The site on this target, a thioredoxin-like fold domain-containing protein from a Chlamydiota bacterium, posed a mixed chemical problem. A helix bearing several glutamates lay beside a proline, a leucine and loops presenting cysteine, tyrosine and arginine, so an antibody Fv had to accommodate charged groups, nonpolar surface and exposed backbone within one small area.

Target sequence: MNKIEIFSAGCPLCEETIEHIKEKVCESCEVTVQDLYDPLIAKRARKYGVKRAPAVVVNGTLSPCCKSCQDINIAA

Starting Fv: VH: EVKLEESGGGLVQPGGSLKLSCAASGFSVSKSWMSWVRQTPDKRLELVAATAARSGRTYYPDSVKGRFTISRDRAKNTLYLQMSSLKSEDTAMYYCTRLDVYRGGYYAYWGQGTLVTVSA VL: DIVMTQSQKFMSTSVGDRVTVTCKASQNVFDLLAWYQQKPGQSPKGLIYSATNRVSGVPDRFIGSGSGTDFTLTISNVQSGDLAEYFCQQSVSVLITFGAGTKLELK

The predicted pose of the binder on its target:
Amino acid sequence: MNKIEIFSAGCPLCEETIEHIKEKVCESCEVTVQDLYDPLIAKRARKYGVKRAPAVVVNGTLSPCCKSCQDINIAA
Amino acid sequence: EVKLEESGGGLVQPGGSLKLSCAASGFSVSKSWMSWVRQTPDKRLELVAATAARSGRTYYPDSVKGRFTISRDRAKNTLYLQMSSLKSEDTAMYYCTRLDVYRGGYYAYWGQGTLVTVSA
Amino acid sequence: DIVMTQSQKFMSTSVGDRVTVTCKASQNVFDLLAWYQQKPGQSPKGLIYSATNRVSGVPDRFIGSGSGTDFTLTISNVQSGDLAEYFCQQSVSVLITFGAGTKLELK
Repeated sequence: MNKIEIFSAGCPLCEETIEHIKEKVCESCEVTVQDLYDPLIAKRARKYGVKRAPAVVVNGTLSPCCKSCQDINIAA
Repeated sequence: EVKLEESGGGLVQPGGSLKLSCAASGFSVSKSWMSWVRQTPDKRLELVAATAARSGRTYYPDSVKGRFTISRDRAKNTLYLQMSSLKSEDTAMYYCTRLDVYRGGYYAYWGQGTLVTVSA
Repeated sequence: DIVMTQSQKFMSTSVGDRVTVTCKASQNVFDLLAWYQQKPGQSPKGLIYSATNRVSGVPDRFIGSGSGTDFTLTISNVQSGDLAEYFCQQSVSVLITFGAGTKLELK
């Protein structure tokens, strides 16, 4: 069972990425959408090294998996 | 070559209805993030409807929610905007647009627009 | 809603000058900011995406900068063809919003 966290700003690319991931995962996988506007979520994202949205973390490890998704630069 | 051609605009009385069409070529409407953006007489640009590429979810600002419906016809490769309960504030040039989701979410393609005038 | 403010409604300039158009977001939009040019009788045309990236075919004298809430479009060596209206746009939300526009005029 994989625990998948999708860090999202709520942008169009984030929405497309969420849907793409949900189409690809197994039914036993746990998918959580994490709102980057929540300060606690933003802190959690920084601990994983998340620098852009959307970002995918699989079992606590920042995933390089989403080459078909071009990330939005969140340089702030 | 990507093309977007809007039609169906015209003069309509307040409370009336109108359906806009956007014929597309060079890409698939059903696989694209499509939107209607209007430009009012004071030149302000406002998104009035969008539909997501993968999910087909629709999004509307509060100013038109419940009155406007975006839809698409896959066979005709056409985007629609059904407008009802029209108000004078809805007077605008209506553009069919395609968002470049992978390039920061900018509107990469615009039609020439179709004019809607809501007047008593 | 995310409000995009372009405080300058009009700007006067001369050919060859440098002008800076500003845009301020009511909340953090990261770098998800686009700029558009619109000439009379035409549809808007994309200039800049993701705050700093020029759309293909846009001259390099158009320079986008900024992040977070404060953004600028700088046009160096202004040409007569640059006399148009300029709009900023955020895309951090699916409910995309635009600034009210800044009209660049000769003189």

All structures and outcomes here were computed, with binding inferred from models of the complex and never measured. The prefixes H: and L: mark the antibody's heavy and light chains, and unprefixed residues belong to the target. Numbering runs sequentially along each chain.

In the starting model, the heavy chain covered the helix. H:Trp33 lay against Pro12, Glu15 and Glu16, and H:Arg54 formed a salt bridge with Glu23, while CDR-H3 met Pro12 and Leu13. The light chain held the loops, with main-chain hydrogen bonds from L:Val92 to Cys11, L:Val94 to Gly10 and L:Asn28 to Tyr37. Each variant was built on the incumbent, the best design up to that point, and compared with it.

Variant 1 combined H: tryptophan 33 to isoleucine, L: glutamine 27 to isoleucine and L: valine 92 to asparagine, and the modelled interface deteriorated sharply. The Fv could not be placed reliably on the target, so no new contacts could be read. Losing the broad indole of CDR-H1 or disturbing CDR-L3 beside Cys11 were plausible causes, but the mutations could not be separated. The starting design remained the incumbent.

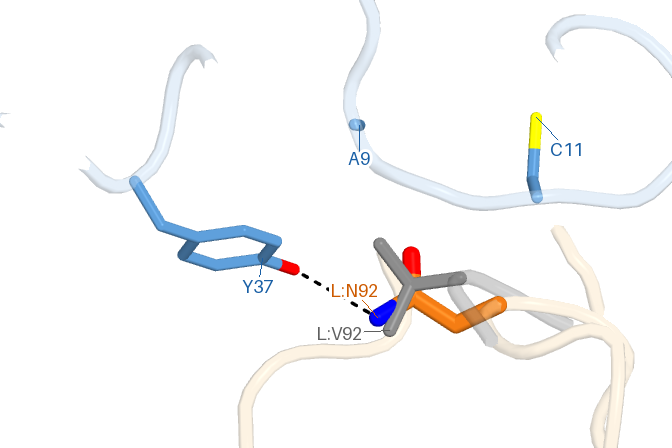
The mutation L: valine 92 to asparagine is shown with Ala9, Cys11 and Tyr37, with the old side chain in gray, the new one in orange and target residues in blue. Here and below, any dashes link polar atoms that lie close in one sampled model; some don't hold up in repeat predictions, and the text doesn't count them.

Variant 2 carried L: glutamine 27 to isoleucine alone, which was predicted to improve binding. The glutamine in CDR-L1 had only grazed Tyr37, whereas the isoleucine settled against it. A branched hydrocarbon probably suited the aromatic ring better than a flexible polar amide. This became the incumbent, and it suggested that the trouble in variant 1 had come from the other mutations.

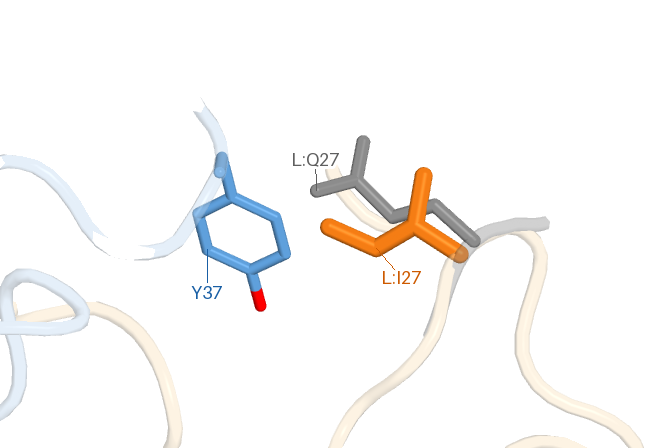
L: glutamine 27 to isoleucine is shown beside Tyr37.

Variant 3, L: serine 91 to lysine, was predicted to be strongly deleterious. Both residues made only marginal contact with Cys11 and Pro12, but L:Leu32 lost its packing against Cys11, while L:Val92 gained contact with Tyr37. A long, charged side chain may have unsettled this part of CDR-L3 and its neighbors. The serine was kept.

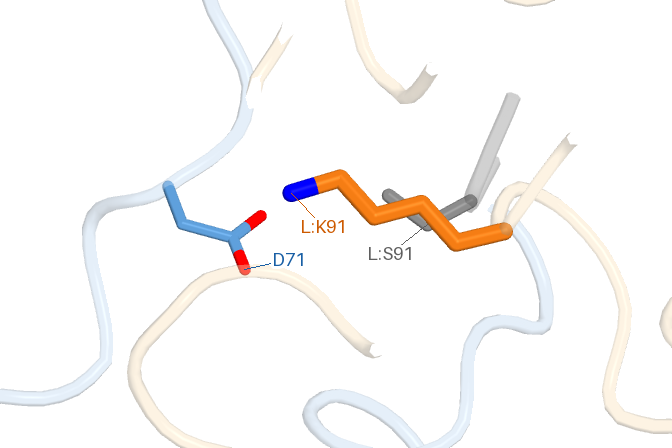
L: serine 91 to lysine is shown with Asp71.

In variant 4, L: serine 93 to glycine, predicted affinity decreased. Glycine skirted Gly10, Cys11 and Pro12 just as serine had, and L:Val92 again picked up Tyr37, so the contacts did not explain the decline. Added flexibility between the hydrogen-bonded positions L:92 and L:94 was one possibility. The mutation was dropped.

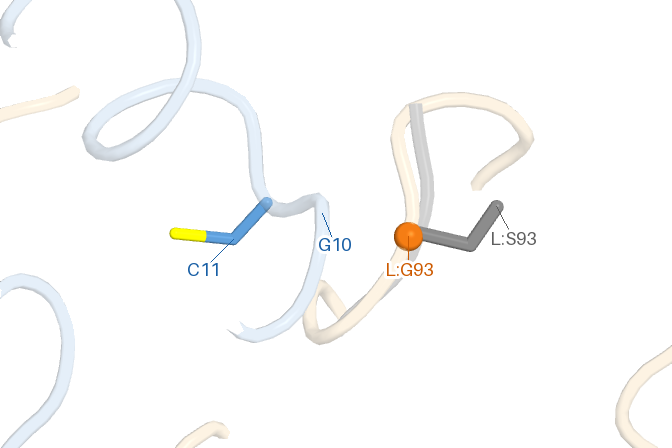
L: serine 93 to glycine is shown with Gly10 and Cys11.

Variant 5 changed H: tyrosine 59 to tryptophan and was expected to hurt binding. The larger ring in CDR-H2 rested against Glu15, which the tyrosine had scarcely reached. The added contact brought no benefit, perhaps because covering a carboxylate with a mostly nonpolar ring hinders its hydration. The tyrosine stayed.

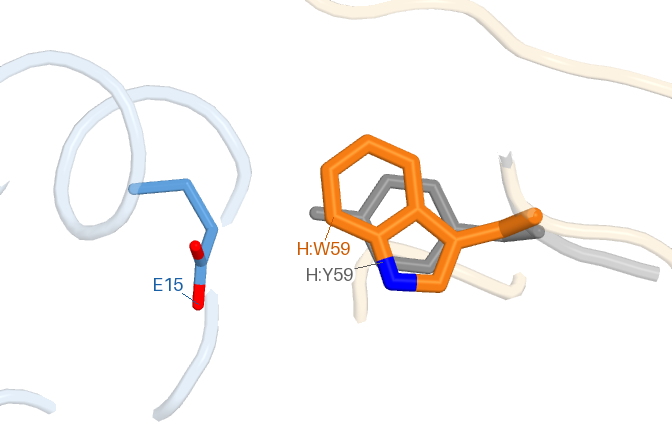
H: tyrosine 59 to tryptophan is shown next to Glu15.

With variant 6, L: serine 50 to tyrosine, the modelled interface improved. The serine in CDR-L2 had made no consistent contact with the target, but the tyrosine extended to Arg52. Aromatic rings can lie along an arginine's aliphatic stem or engage its guanidinium through cation–π attraction, and either could have contributed. The new incumbent carried both L:Ile27 and L:Tyr50.

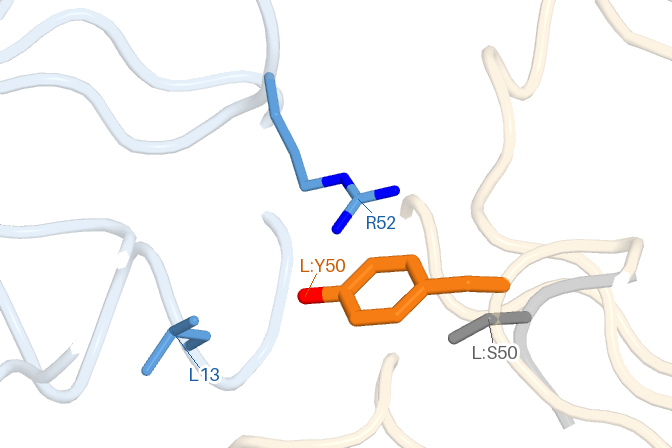
L: serine 50 to tyrosine is shown with Leu13 and Arg52.

Variant 7 brought together H: serine 55 to leucine, H: tyrosine 102 to tryptophan and L: serine 91 to asparagine, and predicted affinity decreased steeply. The leucine retained contact with Glu19, the tryptophan kept Leu13 and added Ser68, and the asparagine remained on the fringe of Cys11 and Pro12. H:Arg54 no longer lay against Glu16. These modest shifts identified no culprit, although enlarging L:Ser91 had already fared badly on its own. None of the mutations was retained.

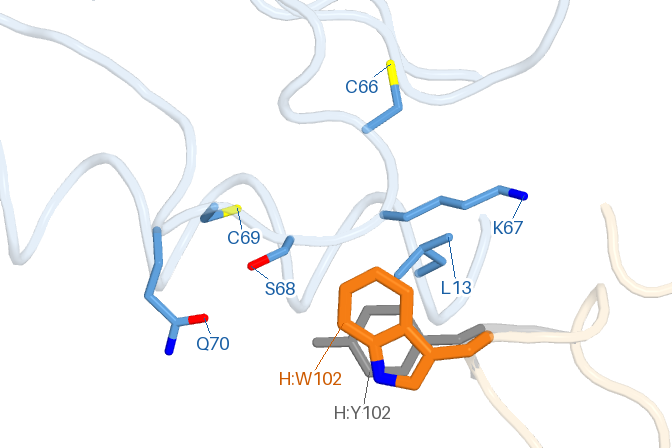
H: tyrosine 102 to tryptophan is shown with Leu13 and the stretch from Cys66 to Gln70.

Variant 8, H: arginine 54 to tyrosine, was predicted to impair binding. The tyrosine preserved the main-chain hydrogen bond to Glu16 and the contacts with Glu19 and His20, but it gave up packing on Glu16 and replaced the Glu23 salt bridge with a neutral hydrogen bond. A new salt bridge from H:Arg57 to Glu19 did not make up the difference. The acidic helix appeared to prefer a positive charge here, and the arginine stayed.

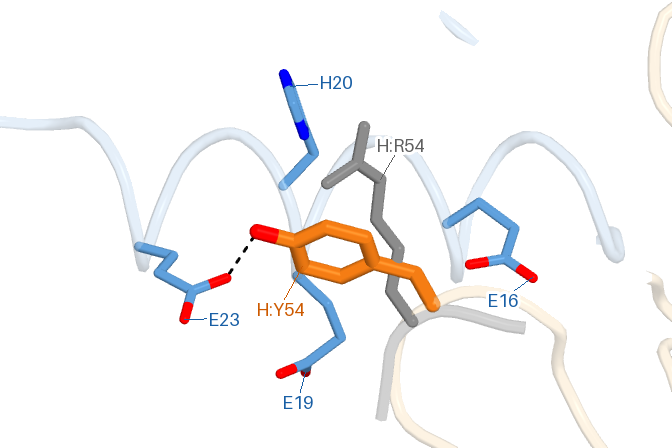
H: arginine 54 to tyrosine is shown with Glu16, Glu19, His20 and Glu23.

Variant 9 joined H: leucine 99 to threonine, L: phenylalanine 30 to methionine and L: aspartate 31 to asparagine, a combination predicted to be highly deleterious. The shorter threonine lost the leucine's contact with Pro12. The neutral asparagine gave up the aspartate's salt bridge to Arg52 and only brushed Cys69 and Gln70, while L:Tyr50 also lost Arg52. The methionine kept Tyr37 and added Ala9, and H:Tyr59 gained a hydrogen bond to Glu15. The losses at Pro12 and Arg52 probably outweighed these gains, though their shares were unknown. The incumbent stood.

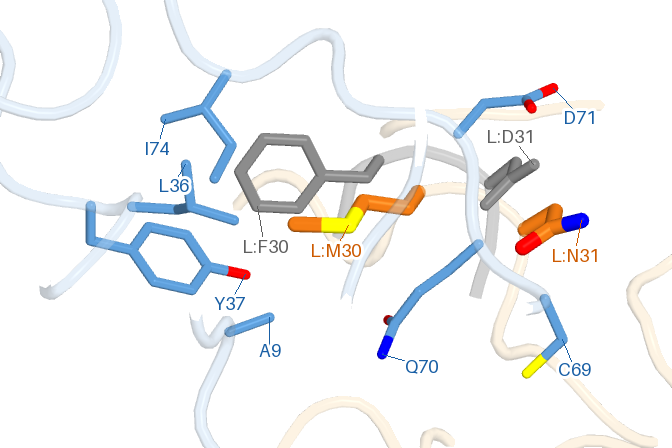
L: phenylalanine 30 to methionine and L: aspartate 31 to asparagine are shown with Ala9, Leu36, Tyr37, Cys69, Gln70, Asp71 and Ile74.

For variant 10, H: alanine 52 to proline, the modelled interface deteriorated. Neither residue did more than graze Glu16, and the contacts offered no explanation. Proline may have constrained CDR-H2 just ahead of the main-chain groups that bound this glutamate. The alanine was retained.

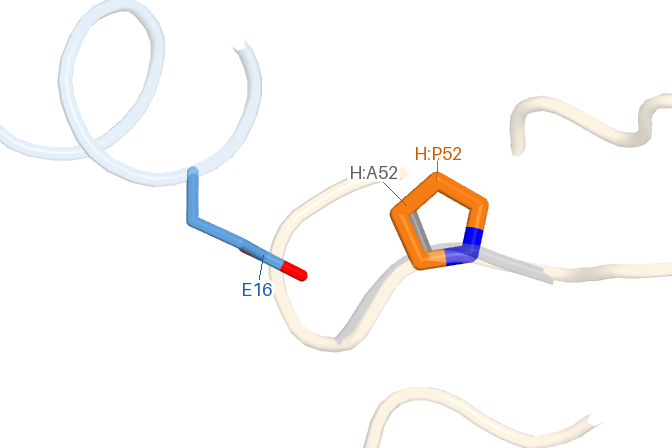
H: alanine 52 to proline is shown near Glu16.

Variant 11 paired H: alanine 52 to proline with H: valine 101 to threonine and H: tyrosine 102 to phenylalanine, and it was expected to hurt binding. The valine had rested on Leu13 in the incumbent, and the threonine also reached Pro12 and hydrogen-bonded to Glu16. However, the phenylalanine left Leu13 for Lys67, and the proline had no stable contact. H:Ala53 and H:Arg54 both lost their main-chain bonds to Glu16, and the arginine also stopped packing there. The proline alone had not caused these losses, so other mutations probably contributed. The set was discarded.

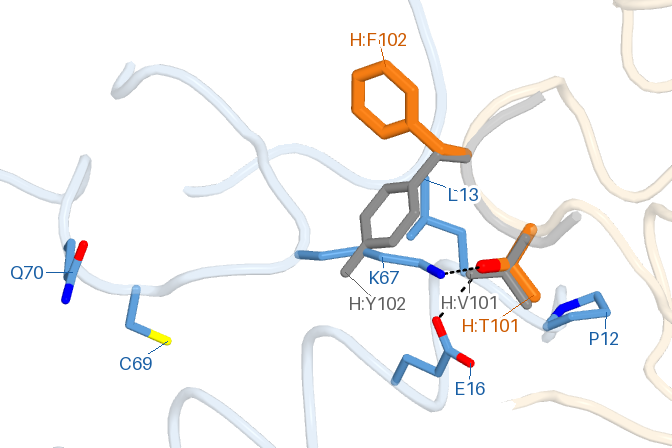
H: valine 101 to threonine and H: tyrosine 102 to phenylalanine are shown with Pro12, Leu13, Glu16, Lys67, Cys69 and Gln70.

Variant 12, L: valine 92 to leucine, was predicted to impair binding severely. The backbone hydrogen bond to Cys11 survived, and H:Tyr59 gained a bond to Glu15, but L:Ile27, L:Asn28 and L:Phe30 all lost their hold on Tyr37. The longer side chain seemed to have disrupted the fit between that ring and CDR-L1, a large effect for one added carbon. The valine stayed.

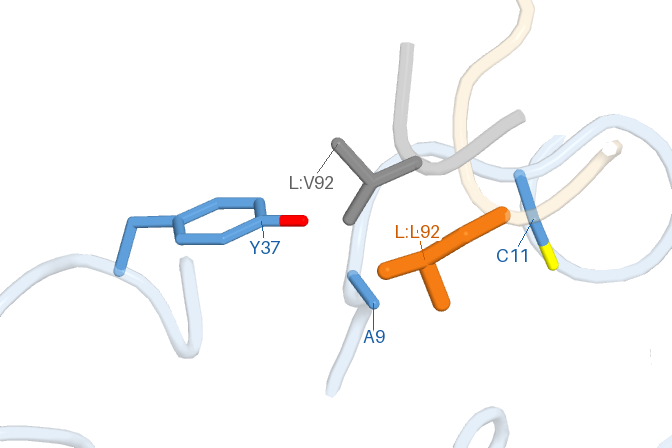
L: valine 92 to leucine is shown with Ala9, Cys11 and Tyr37.

Variant 13 combined H: alanine 53 to valine, H: valine 101 to leucine and L: phenylalanine 30 to methionine, and predicted affinity increased. H:Val53 kept the main-chain bond to Glu16 and added side-chain packing there, as H:Arg54 relinquished its own. H:Leu101 extended beyond Leu13 to Pro12 and Glu16, and the flexible L:Met30 reached Ala9 and Leu36 as well as Tyr37. Broader nonpolar coverage with the polar anchors intact was the likely reason, but no single mutation could be credited. All three passed into the new incumbent.

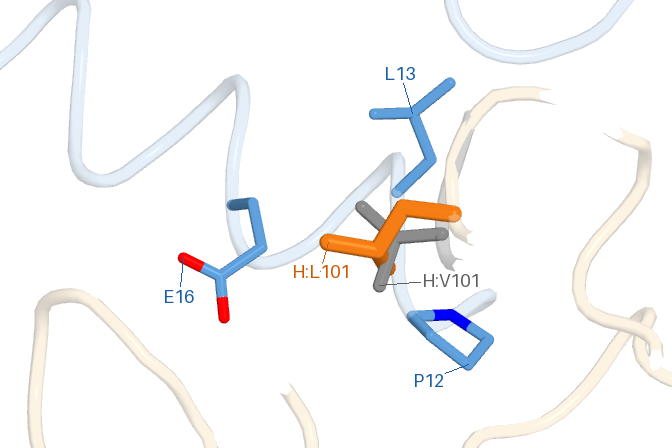
H: valine 101 to leucine is shown with Pro12, Leu13 and Glu16.

Variant 14, L: valine 94 to threonine, was predicted to be neutral. The similarly shaped threonine maintained both the backbone bond to Gly10 and the contact with Pro12, although H:Trp33 lost touch with Glu15. Shape apparently mattered more than polarity here. With no clear gain, the incumbent was unchanged.

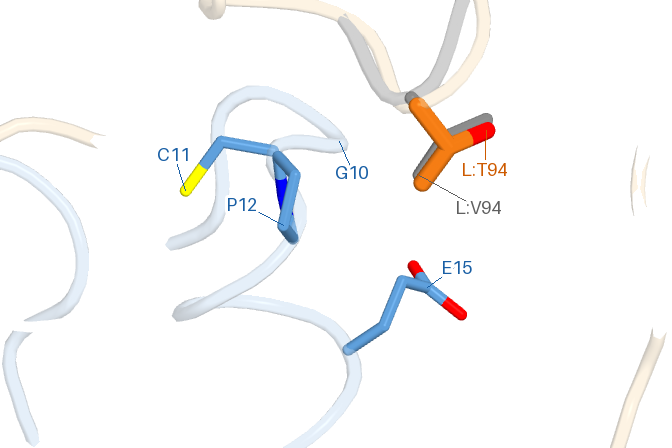
L: valine 94 to threonine is shown with Gly10, Cys11, Pro12 and Glu15.

Variant 15 introduced H: leucine 101 to tyrosine, L: tyrosine 50 to glutamine and L: serine 91 to tyrosine, and the modelled interface deteriorated drastically. No dependable binding arrangement emerged. The mutations removed the ring that had met Arg52 and put bulky rings at two positions near Pro12, so crowding and lost packing were both possible. The incumbent was kept.

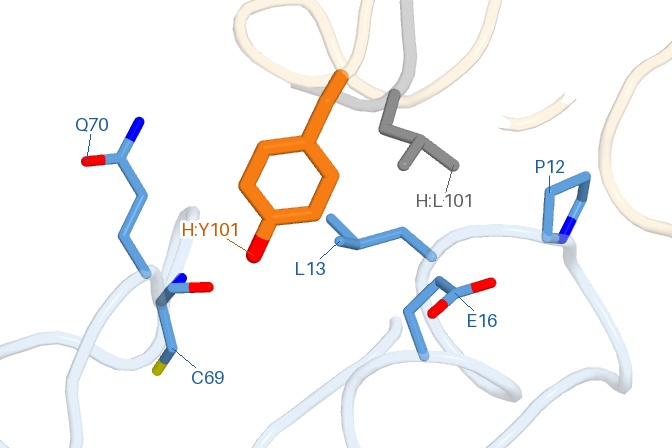
H: leucine 101 to tyrosine, laid onto the earlier design's pose, is shown with Pro12, Leu13, Glu16, Cys69 and Gln70.

The best design overall was variant 13, carrying H:Val53, H:Leu101, L:Ile27, L:Met30 and L:Tyr50. It was predicted to bind far better than the starting Fv, with a confidently modelled interface.

Final Fv: VH: EVKLEESGGGLVQPGGSLKLSCAASGFSVSKSWMSWVRQTPDKRLELVAATAVRSGRTYYPDSVKGRFTISRDRAKNTLYLQMSSLKSEDTAMYYCTRLDLYRGGYYAYWGQGTLVTVSA VL: DIVMTQSQKFMSTSVGDRVTVTCKASINVMDLLAWYQQKPGQSPKGLIYYATNRVSGVPDRFIGSGSGTDFTLTISNVQSGDLAEYFCQQSVSVLITFGAGTKLELK

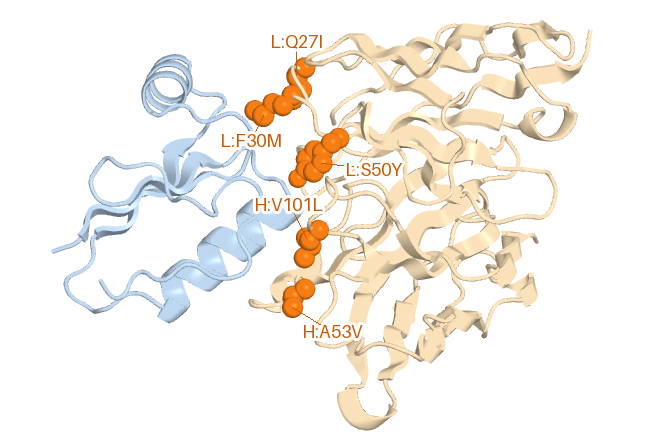
The whole final complex is shown with the target in pale blue, the binder in pale orange and the side chains that differ from the start as orange spheres.

The predictions favored nonpolar cover over Pro12 and Leu13, supplied by H:Trp33, H:Leu99, H:Leu101 and H:Tyr102, and around Tyr37, supplied by L:Ile27 and L:Met30. Charged target residues were matched by opposite charges: Glu23 by H:Arg54, Glu15 by H:Arg57 and Arg52 by L:Asp31, with an aromatic ring at L:50 alongside. The favored design also preserved main-chain hydrogen bonds from H:53 and H:54 to Glu16, from L:28 to Tyr37, and from CDR-L3 to Gly10 and Cys11. That loop was best kept compact, with serine at L:91 and L:93, valine at L:92, and valine or threonine at L:94. The models argued against larger residues at L:91 or L:92, glycine at L:93, proline at H:52, tryptophan at H:59 and loss of the charge at H:54.